Engineer: The target is the cell division protein ZapA from Carnobacteriaceae: MSKGKIRYKTTIAGRPYTIIGARPEEHMRSVSKMVNEQMQQIESLSKGLDPERRAVLVAVNAVSDQIEMQIQLDAMQKKVAELEKKLQKDQESKINEEQIPE

The starting antibody Fv, numbered sequentially along each chain, is: VH: EVQLLQSGAELVRPGALVKLSCKASGFPLIFPHIHWVKQRPEQGLEWFGWIVIALGIGIYDPKFQGKASITADTSSNTAYLQLSSLTSEDTAVYYCAGSLGSYGNLYYWGQGTSVTVSS VL: DVLMTQTPLSLPVSLGDQASISCRSSQSLENVIGLNYLEWYLQKPGQSPKLLIYKASIRASGVPDRFSGSGSGTDFTLKISRVEAEDLGVYYCFQALKLPWTFGGGTKLEIK

This is the structural model for those sequences.
Amino acid sequence: MSKGKIRYKTTIAGRPYTIIGARPEEHMRSVSKMVNEQMQQIESLSKGLDPERRAVLVAVNAVSDQIEMQIQLDAMQKKVAELEKKLQKDQESKINEEQIPE
Amino acid sequence: EVQLLQSGAELVRPGALVKLSCKASGFPLIFPHIHWVKQRPEQGLEWFGWIVIALGIGIYDPKFQGKASITADTSSNTAYLQLSSLTSEDTAVYYCAGSLGSYGNLYYWGQGTSVTVSS
Amino acid sequence: DVLMTQTPLSLPVSLGDQASISCRSSQSLENVIGLNYLEWYLQKPGQSPKLLIYKASIRASGVPDRFSGSGSGTDFTLKISRVEAEDLGVYYCFQALKLPWTFGGGTKLEIK
Repeated sequence: MSKGKIRYKTTIAGRPYTIIGARPEEHMRSVSKMVNEQMQQIESLSKGLDPERRAVLVAVNAVSDQIEMQIQLDAMQKKVAELEKKLQKDQESKINEEQIPE
Repeated sequence: EVQLLQSGAELVRPGALVKLSCKASGFPLIFPHIHWVKQRPEQGLEWFGWIVIALGIGIYDPKFQGKASITADTSSNTAYLQLSSLTSEDTAVYYCAGSLGSYGNLYYWGQGTSVTVSS
Repeated sequence: DVLMTQTPLSLPVSLGDQASISCRSSQSLENVIGLNYLEWYLQKPGQSPKLLIYKASIRASGVPDRFSGSGSGTDFTLKISRVEAEDLGVYYCFQALKLPWTFGGGTKLEIK
């Protein structure tokens, strides 16, 4: 059974939006706040960009950040696997030192 | 291999205009941000702004308005920093740096371009 | 602009010592989901800066594990557990949360 959808009302770059989805209100509040912060910062430092191009830049940045985060996640997963192998190897060596096989 | 190759040193007179270049190569299949950073002699680092060369879109610190302009040429994959009305305060090394995302992580740095403004 | 204050300005050490560098920001560097956008860079003499730490505590690729970063909000620390000659230079903290991005004033790590 899926939960009902919520209607989250927000203002992004001075314009009202209603976002309908299954995400919790707290999640939608965080997303809206982050989008607004990026739009505002770009507006203050990006003379001559119209609102559409500012929104495209925010979208490009968000996707680029997602890709960078995925690359870092993959690297960290690889490091965890490497450390787990090292830990197992150290435990095996400790057991062998306590036993004298023949 | 990622490379940022900067143009050569500049010795210029006060009031002149100079355009520094930063040619990017070897970045992966995402939209790298090319940043500009100033370092005056024996002083710290100061960030100016960034540009996404492929889109020709970027931002810069407005306190450098009238002094600095950041642009790009998509066909040559090159970012530019233009400095105008040069004074002794503009004597510095100017670095370009590259990131894969929009929130810092300046993994790649050019060698720096020394600009000397001499009366 | 977010002001970044580093202490000390100069840190004389002997090789093999621990070193600790502080960075404080005038505003929180924590975003709405709890990530801290604080970075550490090393500039060796005559070289370009190099990224050491990002997100306050994550080592960049190829950075030795004797470097560690910690802290959150407005108070951050870089530690070097055993200083080597190749670690000498100027360390900068950098915030990448609030535009314009800003560097700290630097901490020079040098031999006693």

Analyst: All structures and effects on binding here are computed predictions, plausible guesses rather than measurements.

Engineer: Heavy-chain I57 in CDR-H2 rests against target L49 and L57, while heavy-chain N105 in CDR-H3 hydrogen-bonds to target E68. Is binding predicted to be worse or better with I57->L/N105->V?

Analyst: Worse, so the start remains the running best. The variant has no reliable placement on the target. Valine's side chain cannot hydrogen-bond and leucine branches differently from isoleucine, so either could be responsible.

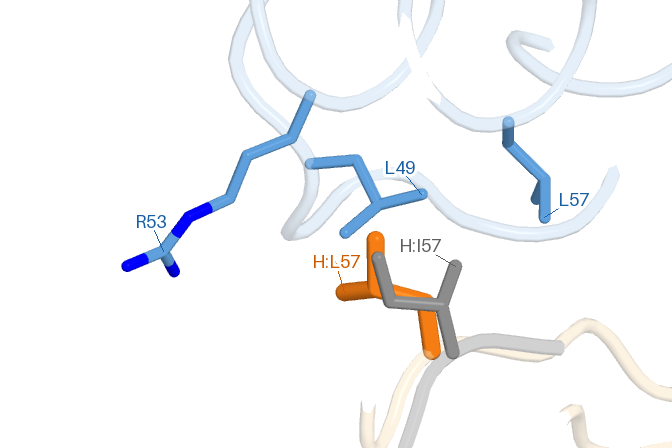
Heavy-chain I57->L near target L49, R53 and L57, with the old side chain gray, the new one orange and target residues blue. The close-ups each come from a single predicted structure, whose polar contacts are dashed; the text goes by what most predictions agree on, which may be fewer bonds.

Engineer: Heavy-chain L100 in CDR-H3 only grazes target S64 and E68. True or false: changing it along with that isoleucine, as heavy-chain I57->H/L100->T, is expected to favor binding.

Analyst: False; it is predicted to disfavor binding heavily, and the docking is uncertain. Polar histidine may suit the two target leucines poorly, though threonine could share the blame.

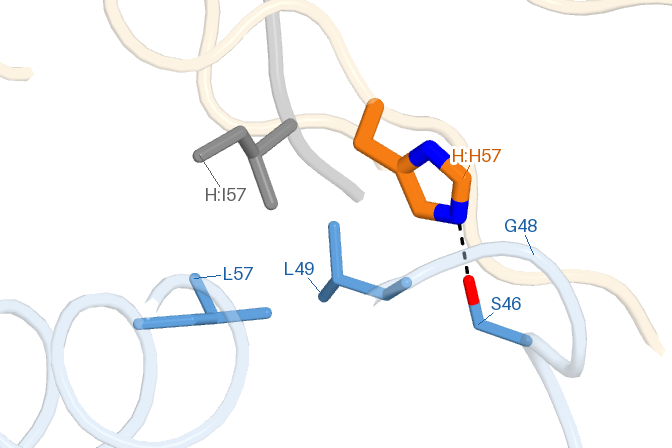
Heavy-chain I57->H near target S46, G48, L49 and L57.

Engineer: Take heavy-chain N105->I alone, replacing the asparagine that bonds to and lies against target E68. Is that favorable or unfavorable?

Analyst: Unfavorable in the prediction, with no trustworthy pose. Both variants with a branched hydrophobe here fall behind, which suggests that a polar group sits better beside the glutamate.

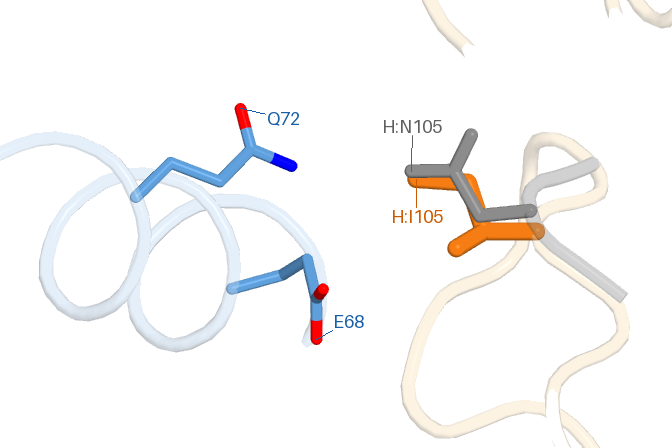
Heavy-chain N105->I near target E68 and Q72.

Engineer: In CDR-H3, heavy-chain G101 bonds to target E68 through its backbone, and Y107 brushes target E68 and Q72. Does G101->P/Y107->S leave affinity intact?

Analyst: No, predicted affinity drops sharply, and the binder's position is unresolved. Proline lacks a backbone NH and restricts the loop's shape, a plausible cause, but the tyrosine ring disappears too.

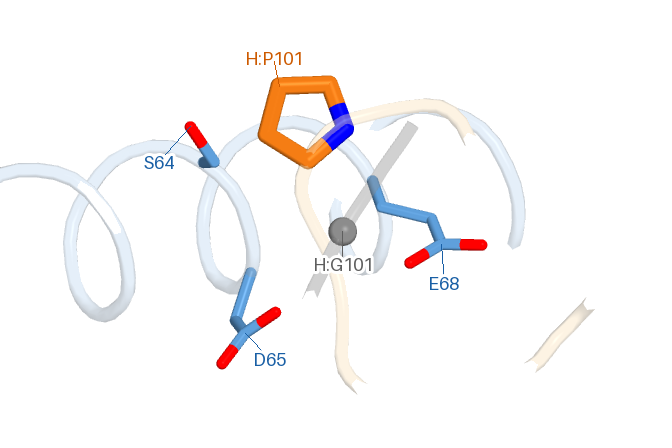
Heavy-chain G101->P, overlaid on the earlier design's pose, near target S64, D65 and E68.

Engineer: Heavy-chain L100->F enlarges the residue skimming target S64 and E68. Which binds more strongly, this variant or the running best?

Analyst: The running best, as modelled. No dependable contacts emerge, but the ring may be too bulky for this spot.

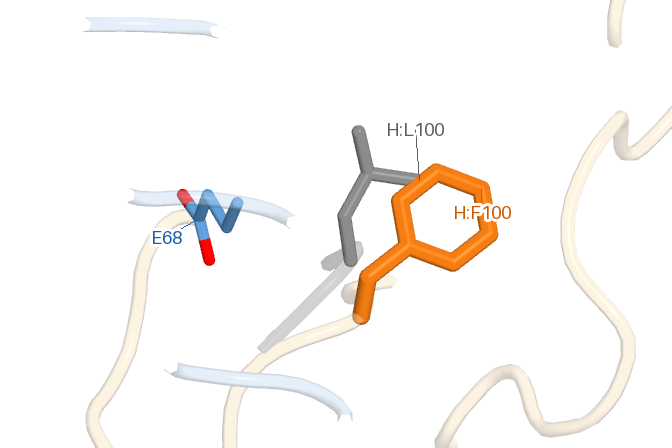
Heavy-chain L100->F near target E68.

Engineer: In CDR-H2, heavy-chain W50 leans on target L57, and I59 on target L45 and S46. Is binding worse or better with W50->L/I59->W?

Analyst: Predicted to be much worse, without a convincing arrangement of the complex. Tryptophan at 59 might crowd target L45, although this pair cannot separate the two effects.

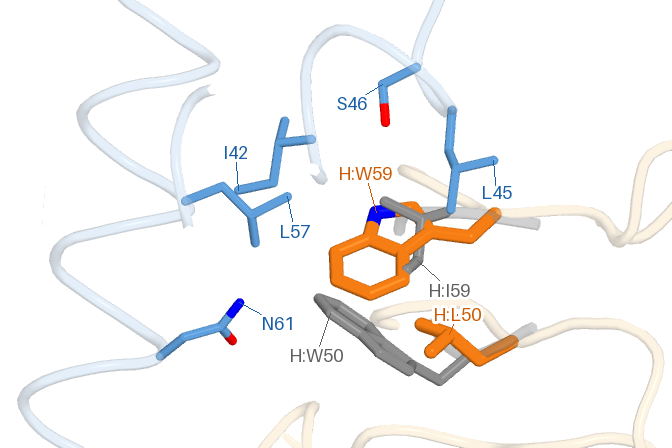
Heavy-chain W50->L/I59->W near target I42, L45, S46, L57 and N61.

Engineer: Heavy-chain L55, in the same loop, contacts target V60. True or false: heavy-chain W50->F/L55->E, which also shrinks the ring against target L57, would favor binding.

Analyst: False; computed binding falls a long way, and the pose is doubtful. Burying a charge against valine is usually costly, so glutamate is a suspect, though it is not tested alone.

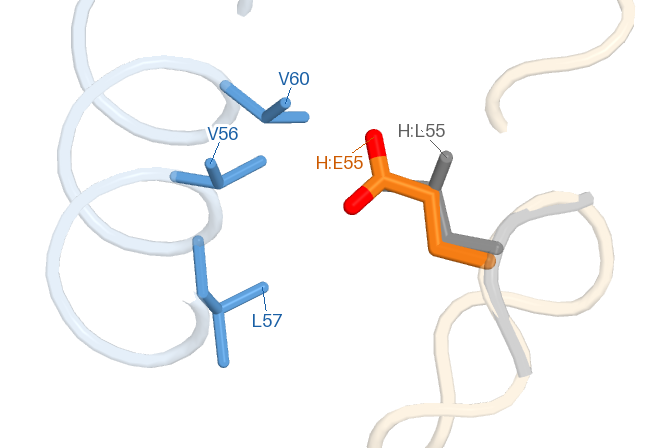
Heavy-chain L55->E, overlaid on the earlier design's pose, near target V56, L57 and V60.

Engineer: Heavy-chain Y103 in CDR-H3 hydrogen-bonds to target Q38. Is Y103->R favorable or unfavorable?

Analyst: Favorable by prediction, and it becomes the running best. Arginine makes only glancing contact with target Q38, Q41 and D65, and light-chain Y54 loses its hydrogen bond to target Q72. The contacts don't explain the gain; attraction to the negative D65 is one possibility.

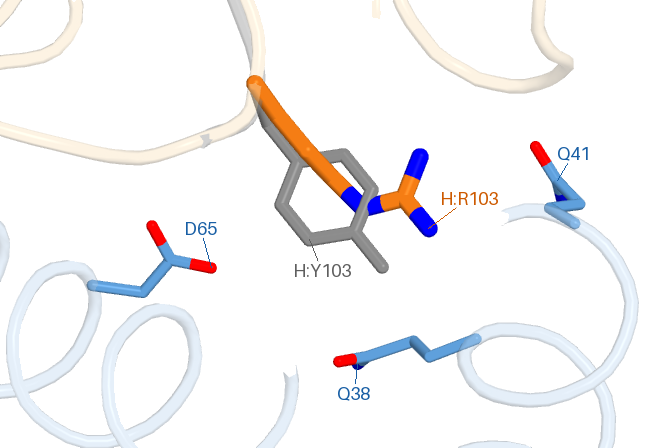
Heavy-chain Y103->R near target Q38, Q41 and D65.

Engineer: Heavy-chain H33 in CDR-H1 hydrogen-bonds to target N61, and light-chain W101 in CDR-L3 just reaches target Q41. Does heavy-chain H33->Y/light-chain W101->F leave affinity intact?

Analyst: No, predicted affinity actually increases, and both substitutions carry forward. Tyrosine keeps the bond and adds packing against target N61 and S64, while phenylalanine makes no consistent contact. Heavy-chain W50 gains packing on target N61, and heavy-chain R103 bonds to target Q41. Heavy-chain F31 and N105 lose their packing on target V60 and bond to target E68, respectively. Tyrosine's longer reach may help, but the credit belongs to the pair.

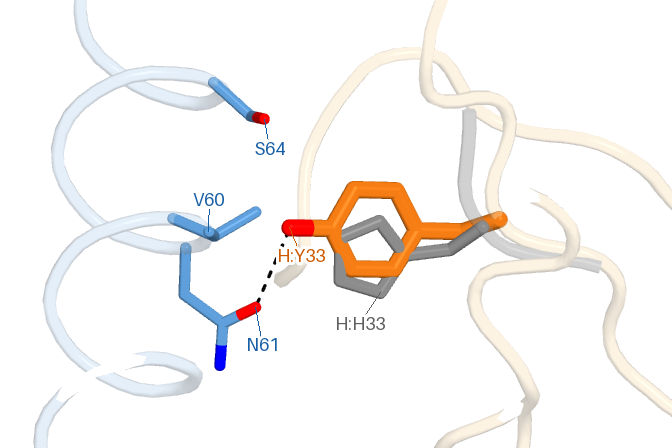
Heavy-chain H33->Y near target V60, N61 and S64.

Engineer: Heavy-chain F31 in CDR-H1 now only brushes target S64. How does F31->W rank against the running best?

Analyst: They look equivalent in the prediction, so phenylalanine stays. Tryptophan reaches target V60, but that contact apparently adds little.

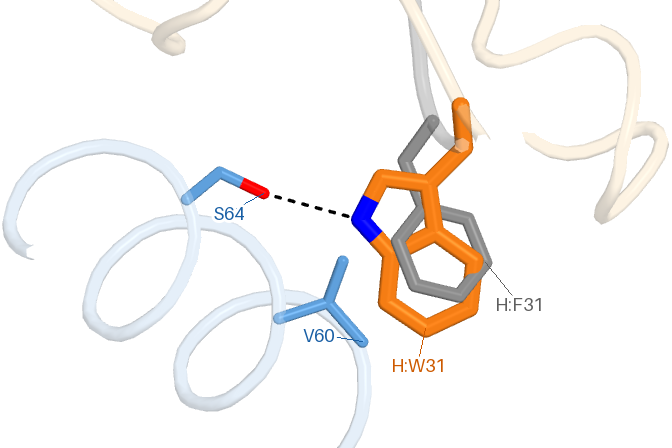
Heavy-chain F31->W near target V60 and S64.

Engineer: Heavy-chain W50 lies against target L57 and N61, while light-chain I58 in CDR-L2 has no regular contact. Is binding worse or better with heavy-chain W50->M/light-chain I58->M?

Analyst: Neither; predicted binding is about unchanged, and the pair is set aside. Heavy-chain M50 loses steady contact, light-chain M58 meets target M76, and heavy-chain L29 comes off target I67. Either these changes offset each other or the tryptophan matters little.

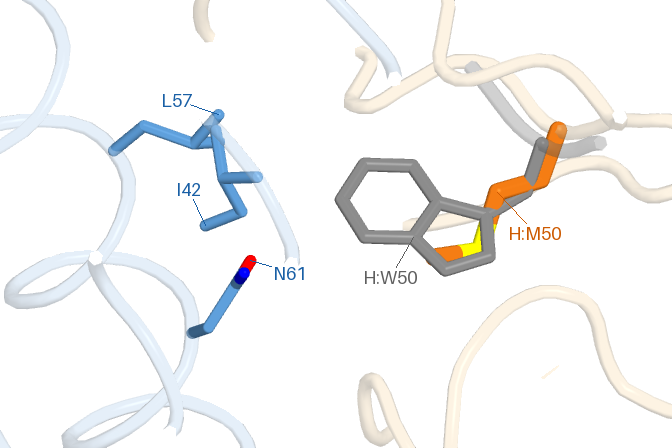
Heavy-chain W50->M near target I42, L57 and N61.

Engineer: Light-chain V32 in CDR-L1 touches target S30, K33 and M34, and light-chain P100 in CDR-L3 grazes target L45. True or false: light-chain V32->I/P100->Q, together with heavy-chain W50->N at the tryptophan facing target L57 and N61, would favor binding.

Analyst: True in the prediction, and all three join the running best. Light-chain I32 covers target S30 and M34, light-chain Q100 packs against target L45, and heavy-chain N50 has no lasting contact. The heavy-chain G58 backbone now bonds to target S46, and heavy-chain Q65 to the backbone of target S44 and L45. Heavy-chain Y33 and L100 lose packing on target N61 and E68, respectively, and heavy-chain R103 loses its bond to target Q41. The binder may settle closer around target L45, but no single substitution can be credited.

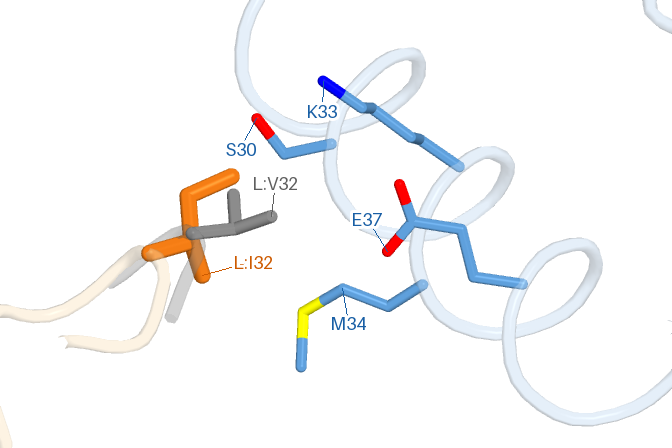
Light-chain V32->I near target S30, K33, M34 and E37.

Engineer: Heavy-chain Y107 now has no stable contact with the target. Is Y107->R favorable or unfavorable?

Analyst: Neither; it is modelled as neutral and is not kept. Arginine skims target Q72, and heavy-chain L55 gains packing on target L57. Heavy-chain N105 loses its bond to target E68, which had re-formed in the running best. Position 107 seems peripheral.

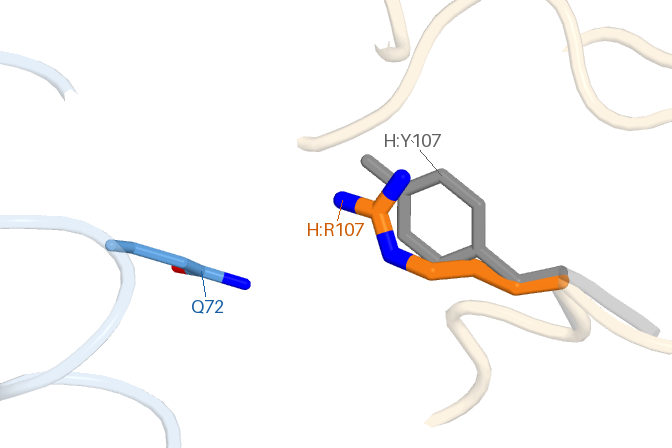
Heavy-chain Y107->R near target Q72.

Engineer: Heavy-chain L100 lightly touches target S64 and E68. Does L100->V leave affinity intact?

Analyst: Yes, predicted affinity holds, and leucine stays. Valine packs against target E68, and heavy-chain Y33 adds a bond to target S64. Given the earlier phenylalanine result, a modest aliphatic side chain seems sufficient.

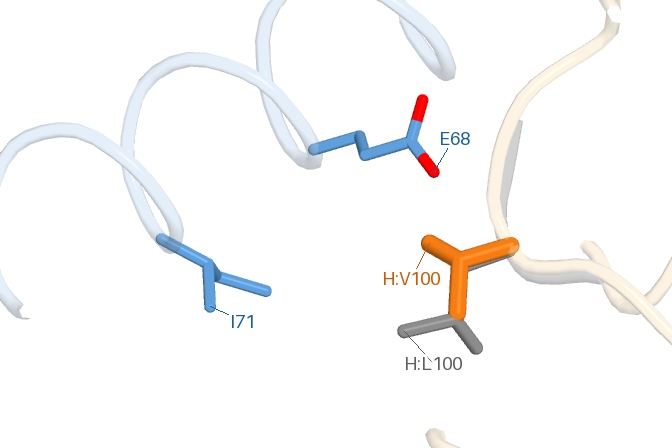
Heavy-chain L100->V near target E68 and I71.

Engineer: Neither heavy-chain L29 in CDR-H1 nor light-chain L35 in CDR-L1 currently holds a target contact. How does heavy-chain L29->F/light-chain L35->I rank against the running best?

Analyst: Their computed binding is about equal, so neither substitution is adopted. Phenylalanine reaches target I67, while isoleucine finds no steady partner. Heavy-chain L100 gains packing on target E68, but heavy-chain Q65 loses its bond to target S44, perhaps cancelling any benefit.

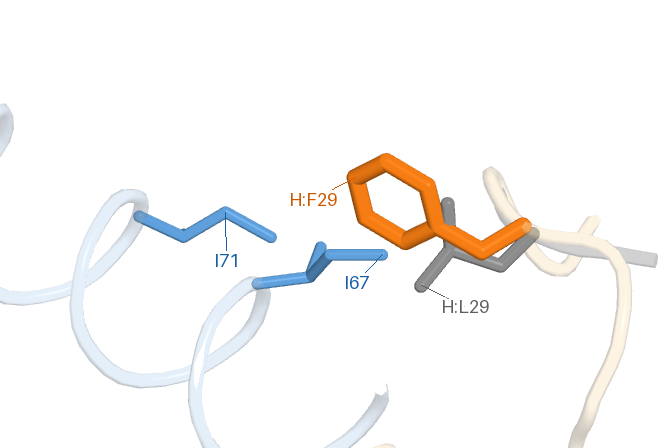
Heavy-chain L29->F near target I67 and I71.

Engineer: Which design is best overall?

Analyst: The one carrying heavy-chain H33->Y/W50->N/Y103->R and light-chain V32->I/P100->Q/W101->F. It is predicted to bind far better than the start, with moderate confidence in the interface: VH: EVQLLQSGAELVRPGALVKLSCKASGFPLIFPYIHWVKQRPEQGLEWFGNIVIALGIGIYDPKFQGKASITADTSSNTAYLQLSSLTSEDTAVYYCAGSLGSRGNLYYWGQGTSVTVSS VL: DVLMTQTPLSLPVSLGDQASISCRSSQSLENIIGLNYLEWYLQKPGQSPKLLIYKASIRASGVPDRFSGSGSGTDFTLKISRVEAEDLGVYYCFQALKLQFTFGGGTKLEIK

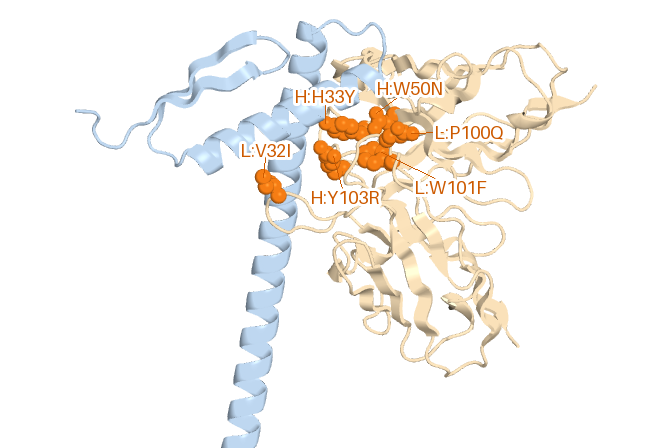
The whole final complex, with the target pale blue, the binder pale orange and side chains that differ from the start as orange spheres.

Engineer: What does this target want from a binder?

Analyst: The predictions favor aliphatic side chains on its hydrophobic patches: heavy-chain L55 on target V56 and V60, heavy-chain I57 on target L49, light-chain I32 on target M34, and light-chain L99 on target Q38, Q41 and I42. Target L45 is a hub, surrounded by heavy-chain I59 and P62 and light-chain Q100, with its backbone bonded to heavy-chain Y60 and Q65.

On the polar stretch, they favor hydrogen-bonding partners: heavy-chain Y33 for target N61, S102 for target D65 and N105 for target E68. Arginine is preferred over tyrosine at heavy-chain 103, and heavy-chain 50 need not be aromatic.

They argue against phenylalanine at heavy-chain 100 and branched hydrophobes at 105. Judging only from paired substitutions, heavy-chain E55, H57, W59 and P101 also look risky. Extra contacts at the margins bring no clear predicted gain.